Engineer: The target is a MarR family transcriptional regulator from Clostridium: MNEGELLKSFMKFKGIHRRMCLNEFRKLEISKGQPKILNYLAENNGSIQKDIAQNCNIEPATVTSILATMERVGFVERRPNADDRRILNVYLTEKGKITQLKLQKAMYNIEKKCFKNFSEEEKKLIKSFFERMYNNLNEGDEATNGKTT

The starting binder is an antibody Fv, numbered sequentially along each chain: VH: QVQLQQSGPRLVRPSQTLSLTCAISGDSVSNRKVSWSWIRQSPSRGLEWLGRTYYKDSWKNDYAVSVKSRITVNPDTSRNQFTLQLNSVTPEDTALYYCARKHLDFPPDGGFYFDYWGQGTLVTVSS VL: QSALTQPASVSGSPGQSITISCTGTSSDDVIIDLVNWYQQHPDKAPKVLLYEVSKRPSGVSSRFSGSKSGNTASLTISGLQAEDQADYHCSSLTSDLKVVFGGGTKLTVL

Backbone model:
């Protein structure tokens, strides 16, 4: 098997996986950027916008825009911080919590389909392969050590 | 400290309207962070959620399908209370009726549950 | 058909552990991850014990624990005490944000 065949197989898998995820987002009426924020708030409810931007790796201005949309559609509510009323803490609403749980289940079902008929040994192997690939590419990224983008 | 105090008749005749009131102290019926529900309990059906009222951009209601054609839940901001009206009652509407509060947004402890309940009003529907 | 099913009764002796189940008819109709548990003593309103399956409000004993598997949530009471004798109700939400309750379970402490 040559190197081009492995890359083609990975890109084919990545394409269908992405398409399936986007289809689930559409069903849940979730738009770009919102899945990351929903998942983050499920574990970090009440976070401030700065922490959301940093931990979701989204530019602060973009987070502001996404949160405004999420508040309008009823996924989050923002409350003044107890120590500095100009800072807003961001909370999931009941609708936001339900939507995040549906998203989580949808992603779990996609993962379950991906690994249908895999043994536990095969899952451990594929995990180690992904880690090795990551380390190989990160080694090259470290060598260039750029702060661009 | 939030308290819910119920009032209303304990005996209603078939085909009439059951009307109950829940007076609120320690909170406002127009509190945008919460909803106000009626829940009933009978030996045959257990606990049964009937409906709610709450304020967002306007007053809103949600009703259980089983009673939707007969139920109205109304806020009264001037008296800080909310009411249940259930039309055309039958003996099957005999139950212990509760009012209760639940958060719409995330409360400090993170839970969306009925945190305050009225004392309950046993309503008997019979001739 | 009931959206949440509970056993009608369970019993146990002091010091034992007991478990009460709450099963949805379909995961799409009832959100098992949002199951709450309420304890109700005679002539009293229900009081929350657990929310989101396993989370305890402040002031609730650690003897009350919750879990889920598939479309079933479970309440476990360890170190059973006489004052645990009560009715226990599960509740959750449908996808359209309507509240549903299980039929209730009477716990008898022998």
């Amino acid at each position: 098997m040559n190197e081009g065949e492995l890359l083609k197989s990975f890109m084919k898998f990545k394409g269908i996986h992405r398409r399936m995820c986007l289809n689930e987002f559409r069903k849940l009426e979730i738009s770009k950027g919102q899945p990351k924020i929903l998942n983050y708030l499920a574990e970090n409810n009440g976070s401030i916008q700065k922490d959301i931007a940093q931990n979701c790796n989204i530019e602060p201005a973009t987070v502001t825009s996404i949160l405004a949309t999420m508040e309008r559609v009823g996924f989050v509510e923002r409350r003044p911080n107890a120590d500095d009323r100009r800072i807003l803490n961001v909370y999931l609403t009941e609708k936001g919590k339900i939507t995040q749980l549906k998203l989580q289940k949808a992603m779990y079902n996609i993962e379950k389909k991906c690994f249908k008929n895999f043994s536990e040994e095969e899952k451990k192997l594929i995990k180690s392969f992904f880690e090795r690939m990551y380390n190989n590419l990160n080694e090259g990224d470290e060598a260039t050590n750029g702060k661009t983008t | 400290q939030v308290q819910l105090q119920q009032s209303g008749p304990r005996l209603v005749r078939p085909s009439q309207t059951l009307s109950l009131t829940c007076a609120i102290s320690g909170d406002s019926v127009s509190n945008r962070k919460v909803s106000w529900s009626w829940i009933r309990q009978s030996p045959s059906r257990g606990l049964e959620w009937l409906g709610r009222t709450y304020y967002k951009d306007s007053w809103k209601n949600d009703y259980a399908v089983s009673v939707k054609s007969r139920i109205t839940v109304n806020p009264d901001t001037s008296r800080n209370q909310f009411t249940l009206q259930l039309n055309s009652v039958t003996p099957e509407d005999t139950a212990l009726y509760y009012c209760a509060r639940k958060h719409l947004d995330f409360p400090p402890d993170g839970g969306f549950y009925f945190d305050y309940w009225g004392q309950g009003t046993l309503v008997t529907v019979s001739s | 058909q009931s959206a949440l099913t509970q056993p009608a009764s369970v019993s146990g002796s002091p010091g034992q552990s007991i478990t009460i189940s709450c099963t949805g008819t379909s995961s799409d109709d009832v959100i098992i991850d949002l199951v709450n548990w309420y304890q109700q003593h005679p002539d009293k309103a229900p009081k929350v014990l657990l929310y989101e399956v396993s989370k305890r409000p402040s002031g609730v004993s650690s003897r009350f624990s919750g879990s889920k598997s598939g479309n079933t949530a479970s309440l476990t009471i360890s170190g059973l005490q006489a004052e645990d004798q009560a009715d226990y109700h599960c509740s959750s939400l449908t996808s359209d944000l309507k509240v549903v309750f299980g039929g209730g379970t009477k716990l008898t402490v022998l």

Where do they meet?

Analyst: Nothing here has been made or measured, so every structure and outcome is a prediction. The site combines a target helix carrying E94, K97, I98 and L101, strand residues E77, R79, Y91 and L92, and loop residues N45 and T93. Heavy-chain R52 and K102 form salt bridges with target E94, while the CDR-H3 backbone pairs with that of target L92 and E94. The light chain covers the helix around I98 and L101.

Engineer: What does heavy-chain F112L do?

Analyst: It is predicted to be neutral. This CDR-H3 phenylalanine rests against target T93, E94 and K97, whereas leucine reaches only E94. Light-chain S95 gains a hydrogen bond to target K102, and light-chain L97 loses contact with target I98. A smaller hydrophobic group seems adequate, but the working design keeps F112.

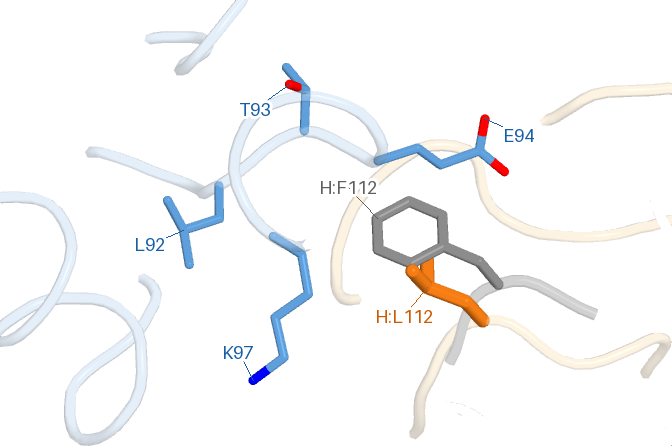
Heavy-chain F112L, with the old side chain gray, the new one orange, and target L92, T93, E94 and K97 blue. Dashes in these pictures mark polar contacts in a single prediction; the text follows the consensus of the predictions, so the two can differ.

Engineer: And light-chain S95R, in CDR-L3?

Analyst: Predicted binding is reduced. Serine only grazes target K102, and the arginine mutant cannot be placed reliably. Repulsion between two positive side chains is plausible, though no contacts confirm it. Serine stays.

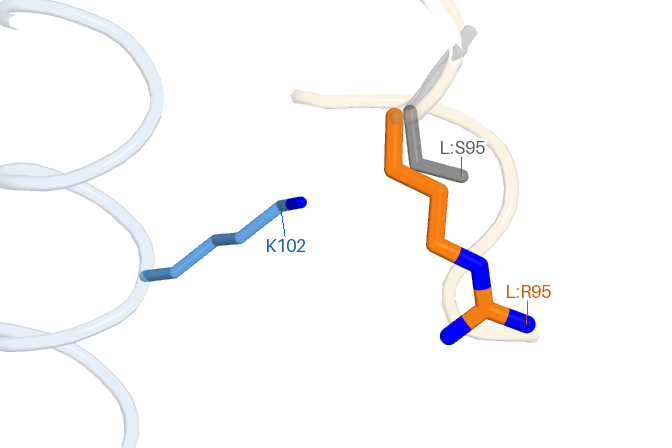
Light-chain S95R beside target K102.

Engineer: How about light-chain L93Y, in the same loop?

Analyst: The modelled interaction gets stronger. Leucine lies against target E94 and I98, and tyrosine keeps both contacts while adding a hydrogen bond to E94. A ring tipped with a hydroxyl probably suits this boundary between nonpolar and charged surface. Y93 enters the working design.

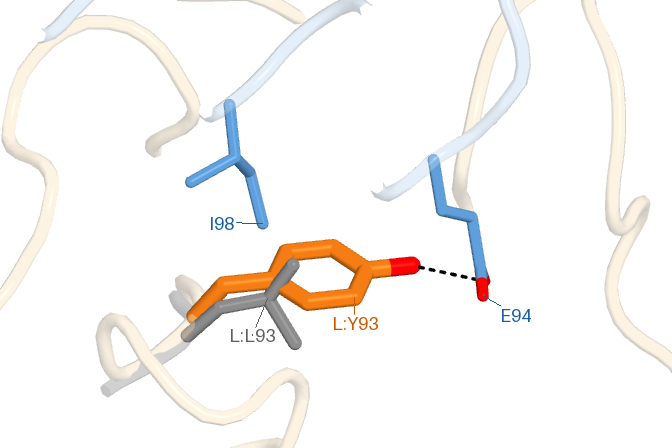
Light-chain L93Y with target E94 and I98.

Engineer: What happens with heavy-chain L104K, in CDR-H3?

Analyst: Predicted binding is essentially unchanged. Both residues bond to target E94 backbone to backbone, which requires no particular side chain. Hydrogen bonds also appear from heavy-chain K56 to the target R72 backbone, and from the heavy-chain F106 backbone to target E77, without a net advantage. Leucine is retained.

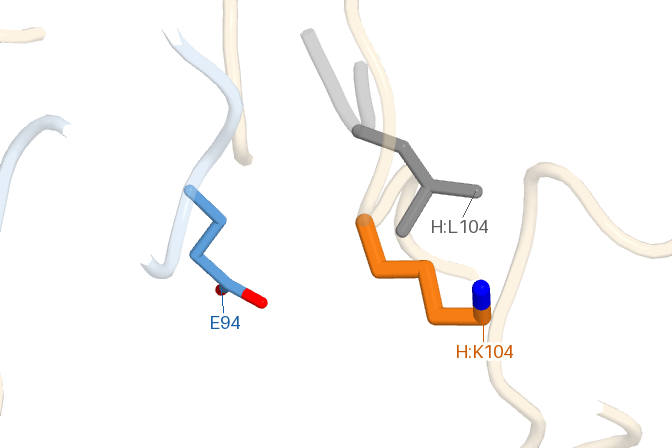
Heavy-chain L104K next to target E94.

Engineer: And an aromatic there, heavy-chain L104F?

Analyst: That is predicted to be strongly deleterious. Where leucine makes its backbone bond to target E94, this mutant has no dependable modelled arrangement. The rigid ring may be harder to accommodate than leucine or lysine, but that is conjecture. The edit is dropped.

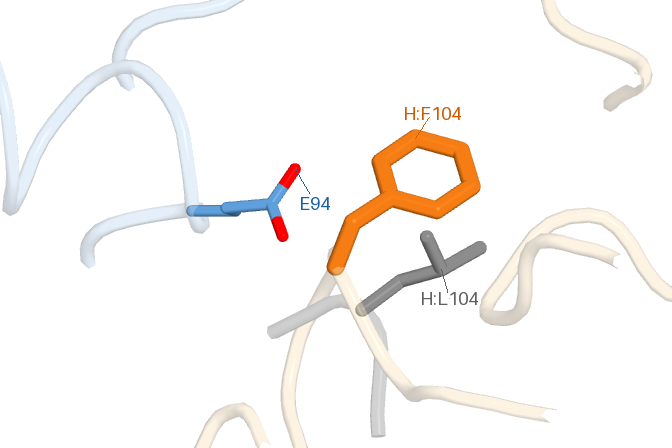
Heavy-chain L104F next to target E94.

Engineer: What about heavy-chain R52Y, in CDR-H2?

Analyst: The modelled interaction gets much weaker. Arginine forms a salt bridge with target E94, which uncharged tyrosine cannot do. Losing that charge pair is a likely cause, although the mutant's geometry is uncertain. R52 remains.

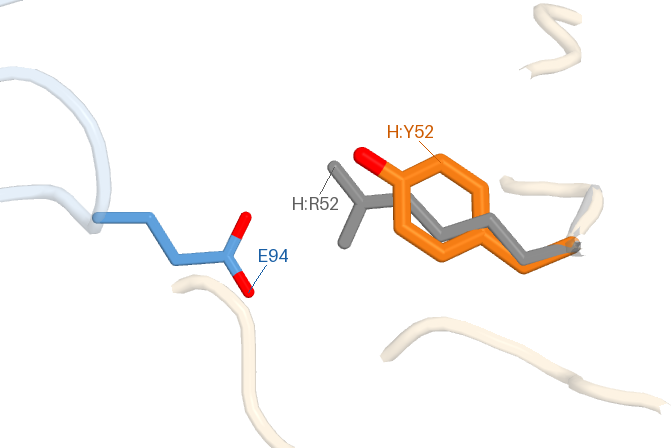
Heavy-chain R52Y laid onto the earlier design's pose, with target E94.

Engineer: How does heavy-chain F106Y fare?

Analyst: Predicted binding is improved. This CDR-H3 phenylalanine touches target N45 and pairs its backbone with L92. Tyrosine preserves both interactions and also settles against target L92 and K97. Meanwhile, heavy-chain D105 no longer has its charge close to that of target E77. Broader packing and less repulsion may both contribute, and the working design takes Y106.

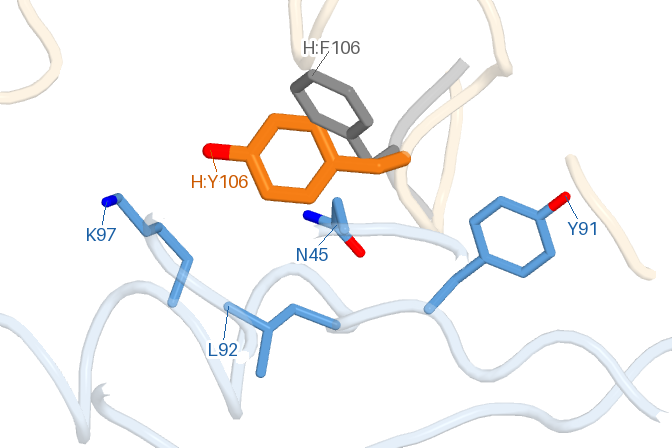
Heavy-chain F106Y among target N45, Y91, L92 and K97.

Engineer: And its neighbour, heavy-chain D105S?

Analyst: The edit is predicted to be beneficial. Aspartate makes a salt bridge with target R79 but also lies against T93 and the acidic E77. Serine keeps that packing and hydrogen-bonds to both E77 and R79, so a neutral hydroxyl seems to suit these opposite charges better. The light-chain S95 backbone gains a bond to target K102, while heavy-chain K33 loses its packing with target R79 and heavy-chain K56 its salt bridge with target E77. S105 is carried forward.

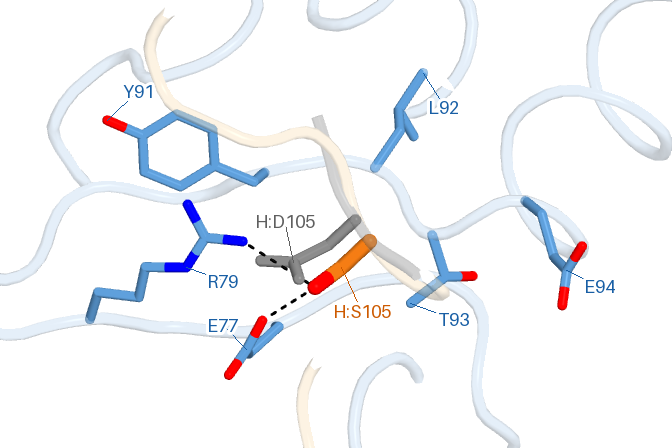
Heavy-chain D105S with target E77, R79, T93 and their neighbours.

Engineer: What does heavy-chain Y106H give?

Analyst: A weaker modelled interaction. In the working design, tyrosine contacts target N45, Y91, L92 and K97, and its backbone bonds to R79 and L92. Histidine retains only the R79 bond. Heavy-chain S105 also loses its bond to target R79 and contact with T93, although light-chain E52 gains a salt bridge with target K97. The smaller, more polar ring probably fills the space poorly, so tyrosine stays.

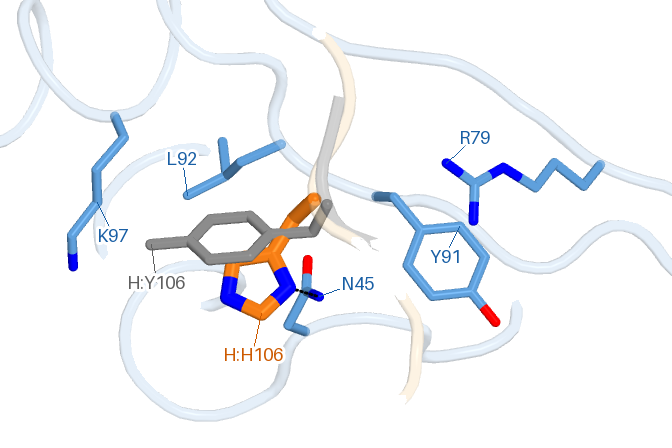
Heavy-chain Y106H among target N45, R79, Y91, L92 and K97.

Engineer: How about heavy-chain F112R?

Analyst: Predicted binding is sharply reduced. Phenylalanine covers target T93, E94 and K97, but there is no trustworthy placement for arginine. Since leucine is tolerated, I infer that this position prefers a nonpolar group to a charge near target K97. F112 is kept.

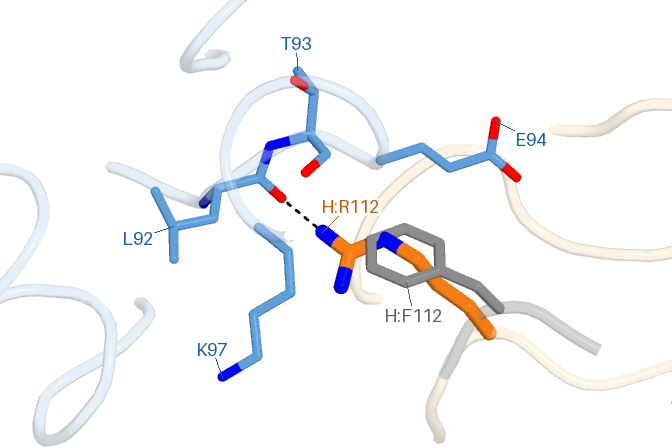
Heavy-chain F112R with target L92, T93, E94 and K97.

Engineer: And heavy-chain S105G?

Analyst: This mutant is predicted to be highly deleterious. Serine's hydrogen bonds to target E77 and R79 give way to glancing contact. Heavy-chain Y106 also loses its backbone pairing with target L92 and its packing against K97. New contacts, including a salt bridge from heavy-chain K33 to target E77, do not compensate. Glycine lacks the hydroxyl and may also loosen the loop. Serine remains.

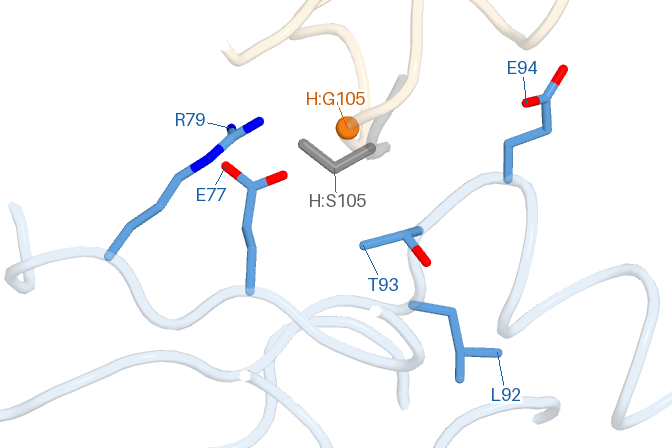
Heavy-chain S105G with target E77, R79, L92, T93 and E94.

Engineer: What happens with heavy-chain Y106A?

Analyst: Predicted binding is reduced. Alanine keeps the backbone pairing with target L92 but loses the R79 bond and all of tyrosine's packing. As with histidine, heavy-chain S105 gives up interactions with target R79 and T93, while light-chain E52 pairs with target K97. This suggests that tyrosine also helps position its neighbour, and the working design retains it.

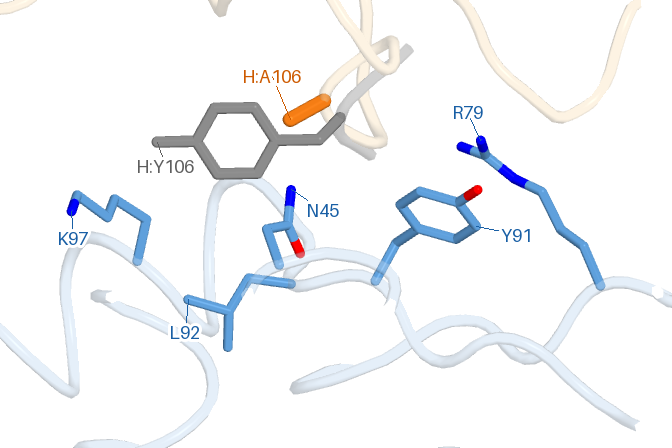
Heavy-chain Y106A among target N45, R79, Y91, L92 and K97.

Engineer: What about heavy-chain L104S?

Analyst: The modelled interaction weakens. The backbone bond to target E94 survives, and only the contact between light-chain L97 and target E94 disappears, so the contacts explain little. Perhaps leucine and lysine offer aliphatic support that serine lacks, without phenylalanine's rigid bulk. L104 stays.

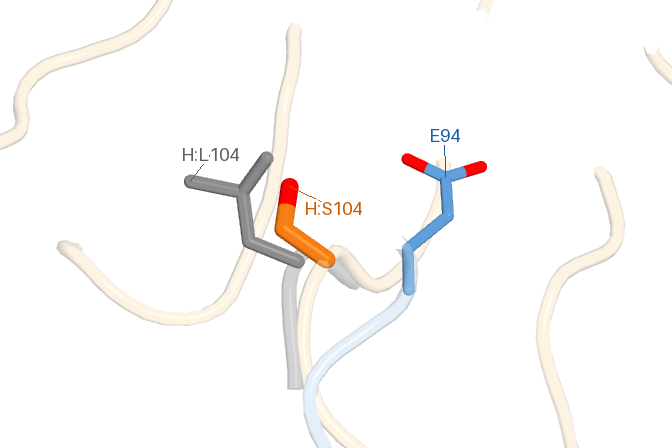
Heavy-chain L104S next to target E94.

Engineer: How does light-chain I31D fare, in CDR-L1?

Analyst: It is predicted to be deleterious. Isoleucine sits against target I98, whereas aspartate touches L101 instead. Both target residues are hydrophobic, which probably makes a carboxylate a poor partner. Isoleucine is kept.

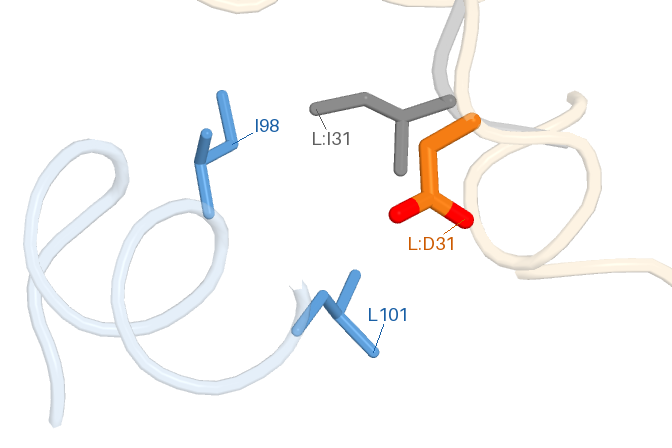
Light-chain I31D beside target I98 and L101.

Engineer: And heavy-chain S105M?

Analyst: Binding is predicted to be reduced. Methionine still rests against target E77 and T93 but lacks serine's hydrogen bonds. As with glycine, heavy-chain Y106 loses its backbone bond to target L92 and its contact with K97. Packing alone apparently cannot replace the small hydroxyl group, so S105 remains.

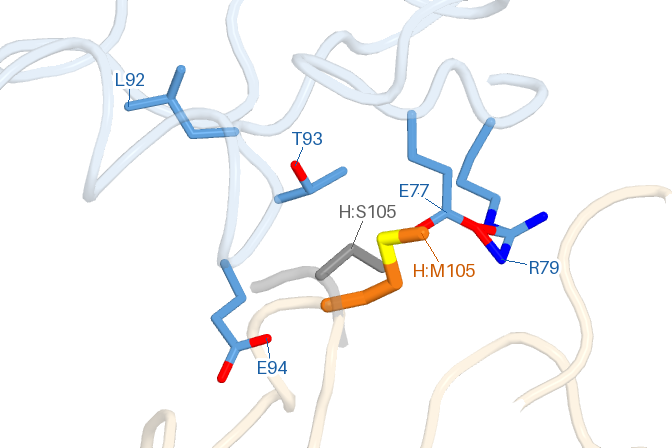
Heavy-chain S105M with target E77, R79, L92, T93 and E94.

Engineer: Which design comes out best overall?

Analyst: The one combining light-chain L93Y with heavy-chain F106Y and D105S. Its predicted binding is greatly improved over the start, and its interface is modelled with confidence. Its sequence is: VH: QVQLQQSGPRLVRPSQTLSLTCAISGDSVSNRKVSWSWIRQSPSRGLEWLGRTYYKDSWKNDYAVSVKSRITVNPDTSRNQFTLQLNSVTPEDTALYYCARKHLSYPPDGGFYFDYWGQGTLVTVSS VL: QSALTQPASVSGSPGQSITISCTGTSSDDVIIDLVNWYQQHPDKAPKVLLYEVSKRPSGVSSRFSGSKSGNTASLTISGLQAEDQADYHCSSYTSDLKVVFGGGTKLTVL

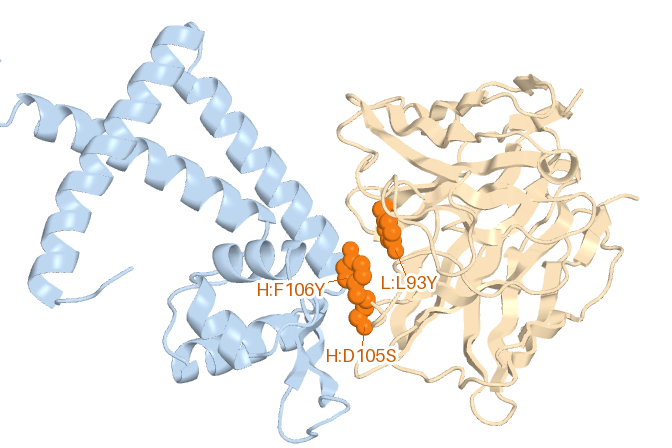
The whole final complex, with the target pale blue, the binder pale orange, and side chains that differ from the start as orange spheres.

Engineer: So what does this target want from a binder?

Analyst: The predictions favor surrounding target E94 with partners: positive charges at heavy-chain 52 and 102, a backbone bond from heavy-chain 104, and tyrosine at light-chain 93. The case for heavy-chain K102 rests on contacts alone. Along the strands, they favor a small neutral hydroxyl at heavy-chain 105, bridging target E77 and R79, and tyrosine at heavy-chain 106, packing broadly while its backbone pairs with target L92. Hydrophobic side chains suit heavy-chain 112 and light-chain 31, and either leucine or lysine serves at heavy-chain 104.

They disfavor arginine at heavy-chain 112 or light-chain 95, aspartate at light-chain 31, and exchanging heavy-chain R52 for tyrosine. Within CDR-H3, they also argue against phenylalanine or serine at 104, glycine or methionine at 105, and smaller side chains at 106.